A phenylalanine on a loop was the lone aromatic residue of this site on the target, an Eikenella protein containing a translation elongation factor EFTu/EF1A C-terminal domain. The binder was an antibody Fv.

Target sequence: MFAATVVFFRNRSEDFPVEAFPQRIRSRTHFPAEGYRPHFAPKGSREMLGIVFATFEHTRFDEPLQAGLDYLYPDRVDYSALRPGTEFWIMEGGTAVGEGVIIANGHPSAKQAT

Starting Fv: VH: QVQLQESGPGLVKPSETLSLTCTVSGFSVTQYNSHWVRQAPGKGLEWLGVIDRNRDTDYNTPFTSRLTISVDTSKNQFSLKLSSVTAADTAVYYCAREHLGPFDHWGQGTLVTVSS VL: EIVLTQSPDFQSVTPKEKVTITCRASQSVKSNLHWYQQKPDQSPKLLIKHASILQSGIPSRFSGSGSGTDFTLTINSLEAEDAATYYCQQNNNGLGTFGQGTKLEIK

Here is the predicted structure of the unmutated complex.
């Protein structure tokens, strides 16, 4: 499990040329639930990396939040691009619905063992 | 290239309204949250408020009755109005862009002096 | 309201020394703590974001650490150009606040 700061867009609808990446930006109608499985695309890259959202700090659009994350395919996909400081798009197909940055291991749950 | 530039009168009389505009280029005001920060001479940074991408605003508590932040998307600008100013409002005023929390780009600042 | 308290307020330092500046939040800000440098007559410049991430273009002698309420900015092997005022800032839930600042001067 790793963490990122993310934002899910509200009221965005932008189209880009067919060859662009992402092809479009949109808002989700509903804030995603735990278990949500988008792809992360590092900015400047066309890699599509499957991710699972395990926890959300809050459920408000357009406000940065800390999320707890897992790799969807840890044994088959190279996730080394997702290191602290990497900025990424939160992708559903060719559509970005949010963005974020990987943060260093802040592990309130882990020190938990609480 | 990402740029922000403050503009407005450098001198304002007491009891009047201080009015500033931030013109941005290299990005759209609809893509990021927009902040105003000020700094009195010899003092620290003081956050004033924000207008988010959806035109919702939040203001620092001391300013809630006097401060208005607004955006003009057609001009790619956002603005500050601070009413009923006194000498205590003399400061350098900065506009800034927020990206995922931190303010990653700032204007150069403009000094506003409140004096009779 | 979250209050950020920096320490020290002022420090006179010798080049090549290691310098540590602290920021304490009155309640947890998790990793939403950022550091800025401001030289005289200049705008603030982002140094460290999200507690520990170095902003692009910032020298590697700067580093940040901490989470929750206690945060540290470290300058390893101080250079003369690092004489400035340093501010911590949190922007949790859209309400930004700054610490009072720490001024570093070269001895």
């Amino acid at each position: 499990m790793f963490a990122a700061t993310v934002v899910f867009f509200r009221n965005r609808s932008e189209d880009f040329p067919v060859e662009a990446f992402p092809q479009r930006i949109r808002s989700r109608t509903h804030f995603p639930a735990e278990g949500y499985r988008p792809h992360f695309a590092p900015k400047g890259s066309r890699e599509m990396l499957g991710i699972v959202f395990a926890t959300f700090e809050h459920t408000r659009f357009d406000e940065p939040l800390q999320a707890g994350l897992d790799y969807l395919y840890p044994d088959r996909v190279d996730y080394s691009a997702l290191r602290p400081g990497t900025e990424f798009w939160i992708m559903e197909g060719g559509t970005a619905v949010g963005e974020g940055v990987i943060i260093a291991n802040g592990h309130p749950s882990a020190k938990q063992a609480t | 290239q990402v740029q922000l530039q403050e503009s407005g009168p450098g001198l304002v009389k007491p009891s009047e309204t201080l009015s500033l505009t931030c013109t941005v280029s290299g990005f759209s005001v609809t893509q990021y949250n927009s902040h105003w920060v000020r700094q009195a001479p010899g003092k620290g940074l003081e956050w004033l408020g924000v207008i988010d991408r959806n035109r919702d605003t939040d203001y620092n508590t001391p300013f809630t009755s006097r401060l208005t932040i607004s955006v003009d998307t057609s001009k790619n600008q956002f603005s500050l109005k601070l009413s009923s100013v006194t000498a205590a409002d003399t400061a350098v005023y900065y506009c800034a862009r927020e990206h995922l929390g931190p303010f990653d780009h700032w204007g150069q600042g403009t000094l506003v002096t409140v004096s009779s | 309201e979250i209050v950020l308290t920096q320490s020290p307020d002022f420090q006179s330092v010798t080049p090549k020394e290691k310098v540590t500046i602290t920021c304490r939040a009155s309640q947890s800000v998790k990793s939403n703590l950022h550091w800025y440098q401001q030289k005289p007559d200049q705008s603030p410049k982002l140094l460290i974001k999200h507690a520990s991430i170095l902003q692009s273009g910032i020298p590697s002698r700067f580093s940040g650490s901490g989470s929750g309420t206690d945060f540290t900015l470290t300058i390893n092997s101080l250079e003369a150009e690092d004489a400035a005022t340093y501010y911590c800032q949190q922007n949790n839930n859209g309400l930004g606040t700054f610490g009072q600042g720490t001024k570093l001067e070269i001895k």

Every structure and binding outcome here was computed, and nothing was measured. Numbering runs sequentially along each chain; binder residues carry VH or VL, and the rest belong to the target. Each variant was built on the baseline, the best design up to that point.

## Variant 1

In VH R53D + VH E98A + VL I53Y, the original arginine had lain against F9 and formed a salt bridge with D62, close to R12. The glutamate had grazed P64, and the isoleucine had rested on G85 and I103. The combination was worth a look, because it severely impaired predicted binding. No reliable pose emerged. An aspartate facing D62 was plausibly repulsive, although no mutation was isolated.

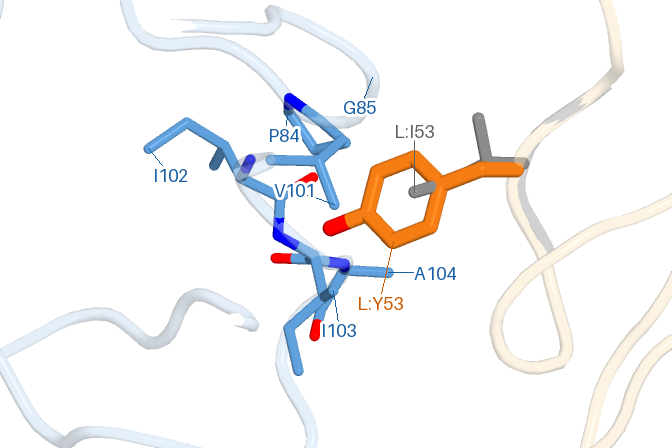
VL I53Y overlaid on the baseline pose, with the old side chain gray, the new one orange, and target residues including G85 and I103 blue. Here and below, any dashes link polar atoms that lie close in one sampled model; the description keeps to bonds found in a majority of the models.

## Variant 2

VL K30H replaced a CDR-L1 lysine that had formed a salt bridge with E57. What it did to modelled binding was essentially nothing, and it was not kept. The histidine lay against E57 and Q66, suggesting that packing could stand in for the charge pair.

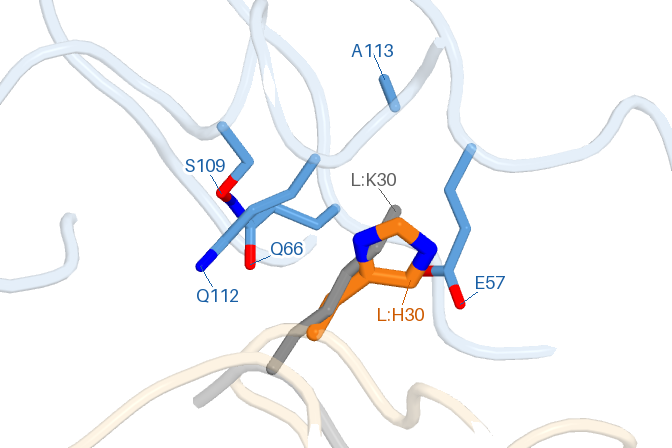
VL K30H beside target E57 and Q66.

## Variant 3

VL K30R + VL H50W + VL N92R changed that lysine, a histidine seated on T5, V101 and I103, and an asparagine skimming E57. So, against the baseline, this variant was predicted to bind far more weakly. It could not be placed confidently; tryptophan may have been too large for the histidine's seat on the strands.

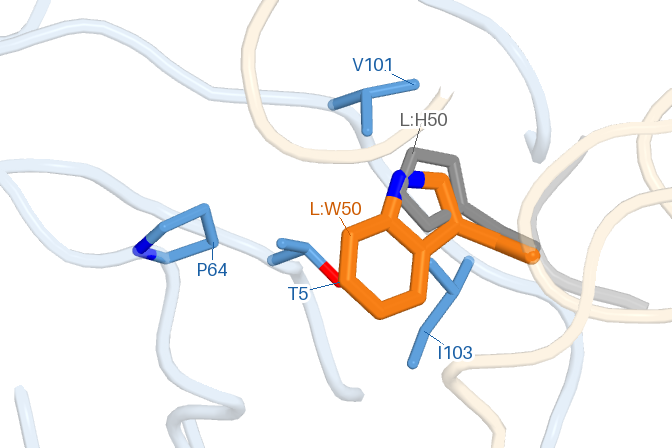
VL H50W superposed on the baseline pose, near target T5, V101 and I103.

## Variant 4

VH R53Y + VH H99Y + VL I53V altered the arginine paired with D62, a CDR-H3 histidine brushing K43, E87 and E99, and the isoleucine over G85 and I103. Our calculations indicated that this strongly disfavored complex formation. With no dependable pose, losing the D62 salt bridge was only a suspected cause.

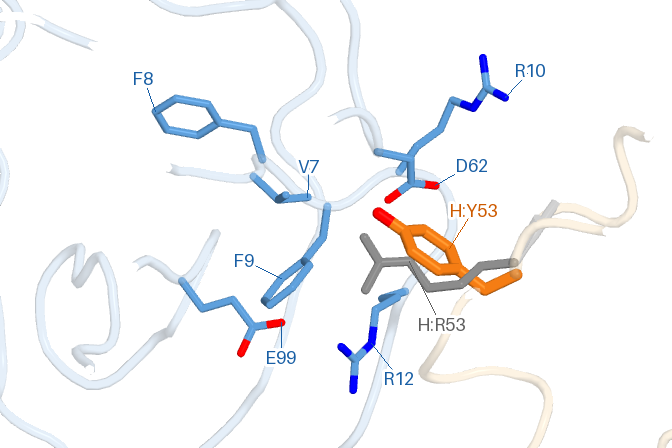
VH R53Y laid onto the baseline pose, among target F9, R12 and D62.

## Variant 5

VH H99W + VH G101D + VL I53L replaced the same histidine and isoleucine, plus a glycine just reaching P64. It merited attention because computed binding fell sharply. The new contacts were uncertain, but added bulk and a carboxylate in CDR-H3 may have suited the nearby acidic residues poorly.

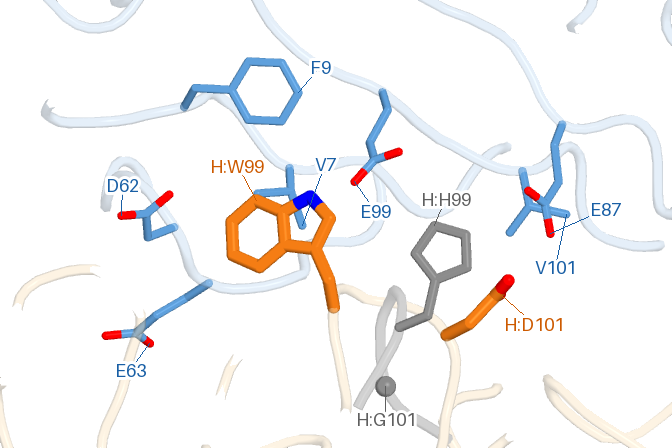
VH H99W + VH G101D overlaid on the baseline pose, with target D62, E63, E87 and E99.

## Variant 6

In VH Q31I + VH L100W + VL S31Q, the leucine had nestled against V7, E99, G100 and V101. The glutamine had only grazed R12 and E14, and the serine Q66 and I103. What the variant did to predicted binding was reduce it greatly. No convincing complex formed, perhaps because the leucine's largely nonpolar patch could not accommodate an indole.

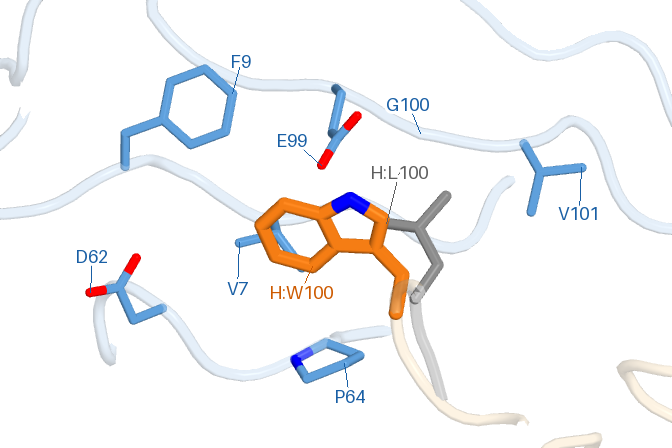
VH L100W superposed on the baseline pose, against target V7, G100 and V101.

## Variant 7

VL K30T + VL S52E + VL I53Y changed the lysine paired with E57, a serine brushing A104, and the isoleucine on G85 and I103. So, variant versus baseline: much weaker expected binding. The pose was unreliable. Both variants carrying VL I53Y fared badly, hinting that the ring was awkward there, though it was never tested alone.

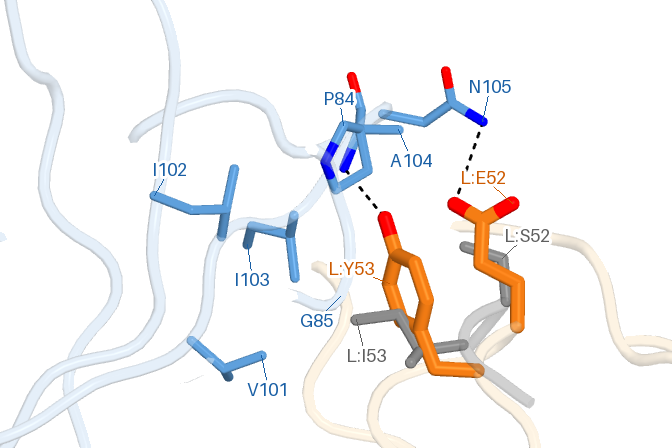
VL S52E + VL I53Y near target G85, I103 and A104.

## Variant 8

VH R53H + VH N54E + VH L100P removed the arginine on F9 and D62, the leucine on the V7 patch, and an asparagine that had leaned on R10 while hydrogen-bonding to N11 and D62. Our calculations indicated that association was heavily disfavored. No trustworthy pose remained, probably because several well-engaged side chains went at once.

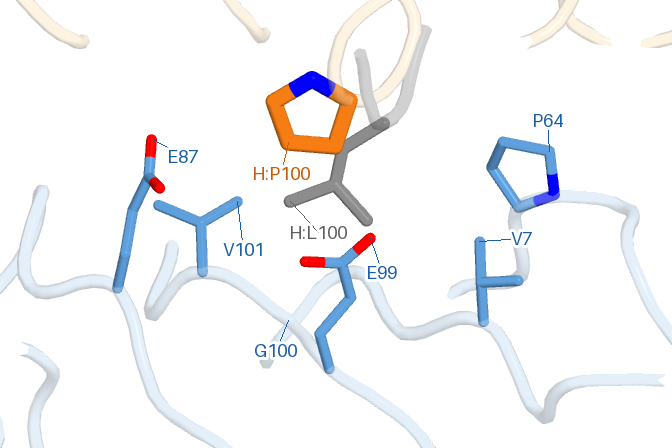
VH L100P laid onto the baseline pose, beside target V7, E99 and V101.

## Variant 9

VH N54W changed only that asparagine, the partner of R10, N11 and D62. It was instructive, because by itself it badly impaired predicted binding. The Fv found no settled position. Tryptophan presumably could not reproduce the hydrogen bonds of a compact amide, which both donates and accepts.

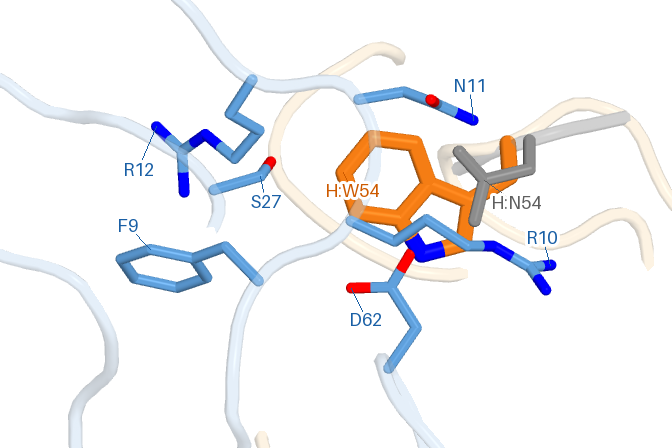
VH N54W overlaid on the baseline pose, with target R10, N11 and D62.

## Variant 10

VH D52A + VH R53N + VL K30R replaced an aspartate lacking steady target contact and the residues bridging to D62 and E57. The effect on modelled binding was a large reduction. New contacts could not be assigned, but losing the VH arginine was again a plausible cause.

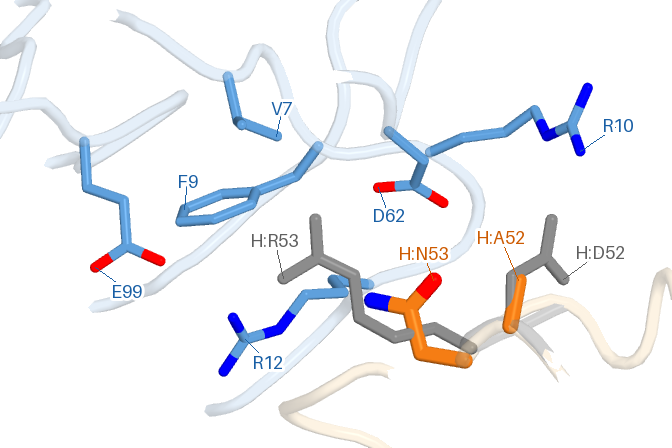
VH D52A + VH R53N superposed on the baseline pose, near target F9, R10 and D62.

## Variant 11

VH N54Y + VH H99R + VL N93H changed the asparagine bonded to N11 and D62, the histidine near E87, and an asparagine grazing E63. So, compared with the baseline, the variant was predicted to bind more weakly.

The tyrosine still touched R10 but made neither hydrogen bond, and VH L100 left V7. The new arginine paired with E87, though near the like-charged K43, and VL H93 made a backbone hydrogen bond to E63. VH R53 gained a salt bridge to E99, and VH D52 gained one to R10 while approaching the acidic D62. The gains apparently did not offset the losses and repulsions.

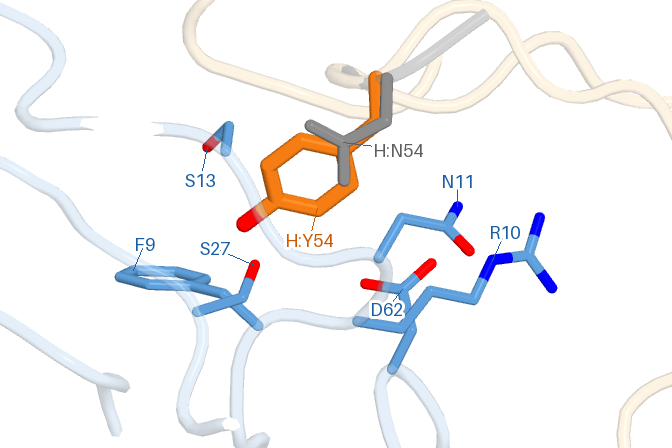
VH N54Y near target R10, N11 and D62, with the old binder laid onto the new pose.

## Variant 12

VH H99Y + VL K30S + VL N32Q replaced the histidine near E87, the lysine paired with E57, and an asparagine skimming T5 and E57. Our calculations indicated that this was about neutral toward complex formation, so the starting design remained the baseline.

The tyrosine hydrogen-bonded to K43 and E99 and lay against E87. Both new VL residues hydrogen-bonded to E57, as VL S31 did to Q66, and VH R53 paired with E99. These polar contacts may merely have repaid the lost salt bridge and the cost of shedding water.

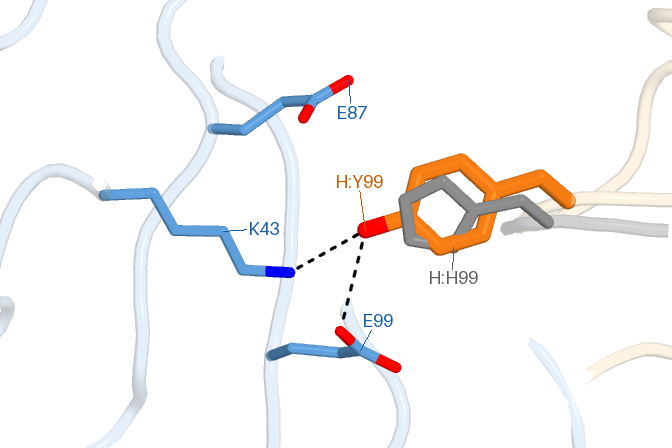
VH H99Y among target K43, E87 and E99.

## Variant 13

VL G94H added a side chain at a CDR-L3 position with no steady target contact. It deserved a look, because it improved predicted binding, and it became the baseline. The histidine made no steady contact either, so its contacts did not explain the gain.

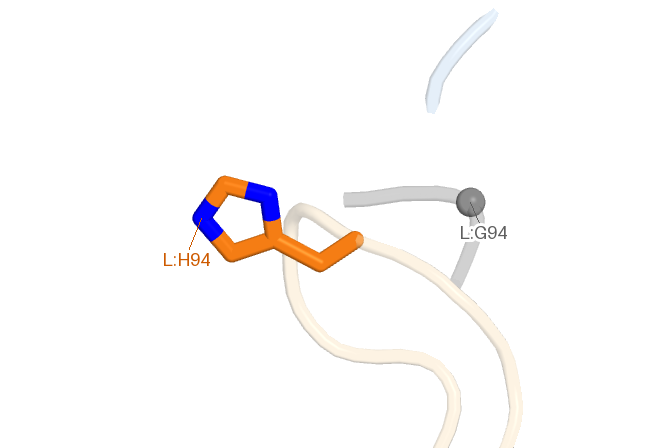
VL G94H with the old binder laid onto the new pose and no target residue close enough to draw.

## Variant 14

VH G101A + VL S31Y + VL I53L changed the glycine grazing P64, a serine by then making a backbone hydrogen bond to Q66, and the isoleucine on G85 and I103. What this did to computed binding, relative to the new baseline, was improve it, and all three were carried forward.

The alanine settled against P64, the tyrosine kept the backbone bond while covering Q66 and I103, and the leucine additionally reached P84. VL H50 gained a hydrogen bond to T5, and VL K30 recovered its E57 salt bridge. Broader packing was the likely benefit, with no single mutation separable.

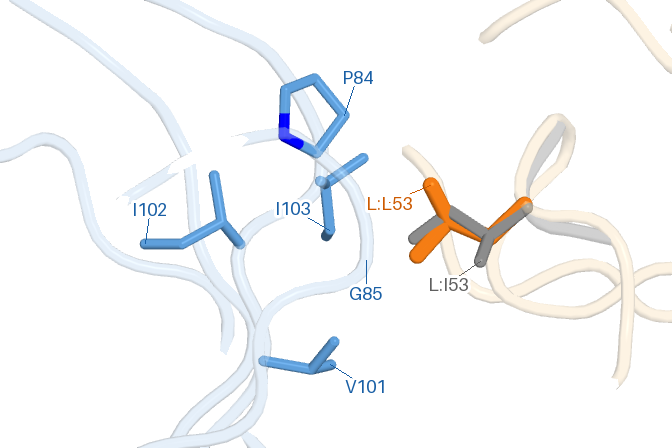
VL I53L against target P84, G85 and I103.

## Variant 15

VH N54T + VH H99Y + VL N93Y replaced residues hydrogen-bonded, respectively, to N11 and D62, to E87, and through a backbone bond to E63. So, beside the baseline, predicted binding was far weaker, and the variant was dropped. No credible pose resulted. Since VH H99Y had been tolerated in variant 12, suspicion fell more on losing VH N54, though VL N93Y could have contributed.

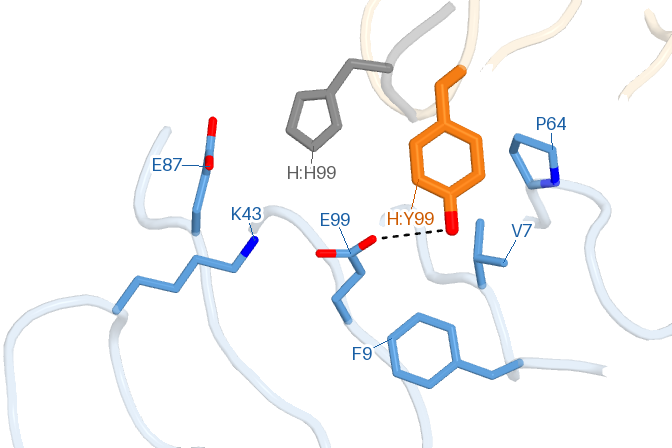
VH H99Y with target K43, E87 and E99.

## The final design and its site

The best design was variant 14, carrying VH G101A + VL S31Y + VL I53L + VL G94H. It was predicted to bind far better than the start, with moderate confidence in its interface.

Final Fv: VH: QVQLQESGPGLVKPSETLSLTCTVSGFSVTQYNSHWVRQAPGKGLEWLGVIDRNRDTDYNTPFTSRLTISVDTSKNQFSLKLSSVTAADTAVYYCAREHLAPFDHWGQGTLVTVSS VL: EIVLTQSPDFQSVTPKEKVTITCRASQSVKYNLHWYQQKPDQSPKLLIKHASLLQSGIPSRFSGSGSGTDFTLTINSLEAEDAATYYCQQNNNHLGTFGQGTKLEIK

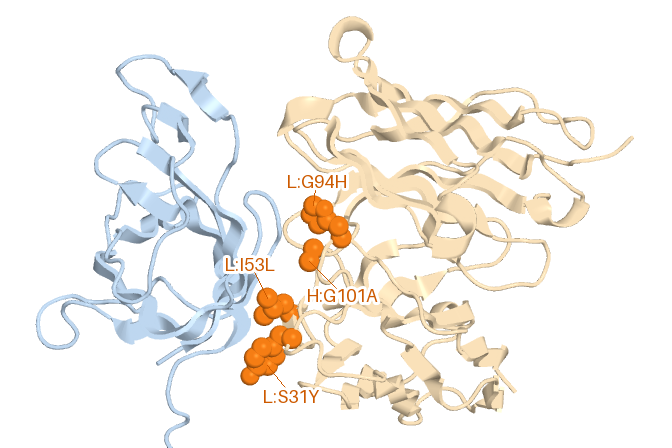
The whole final complex, with the target pale blue, the binder pale orange and the side chains that differ from the start as orange spheres.

The predictions favored a polar CDR-H2: arginine at VH 53 against F9 and D62, asparagine at VH 54 bonding to N11 and D62, and aspartates at VH 52 and 56 facing R10 and at VH 58 facing R60. Over the strands they favored leucine at VH 100 and histidine at VL 50, although among these positions only VH 54 was tested alone.

Around that core, they favored alanine at VH 101, tyrosine at VL 31 and leucine at VL 53 as a set, plus histidine at VL 94, while VL 30 and VH 99 tolerated some polar alternatives. They argued against replacing VH R53 or VH N54 and, less directly, against tryptophan at VL 50, tyrosine at VL 53, and tryptophan or proline at VH 100.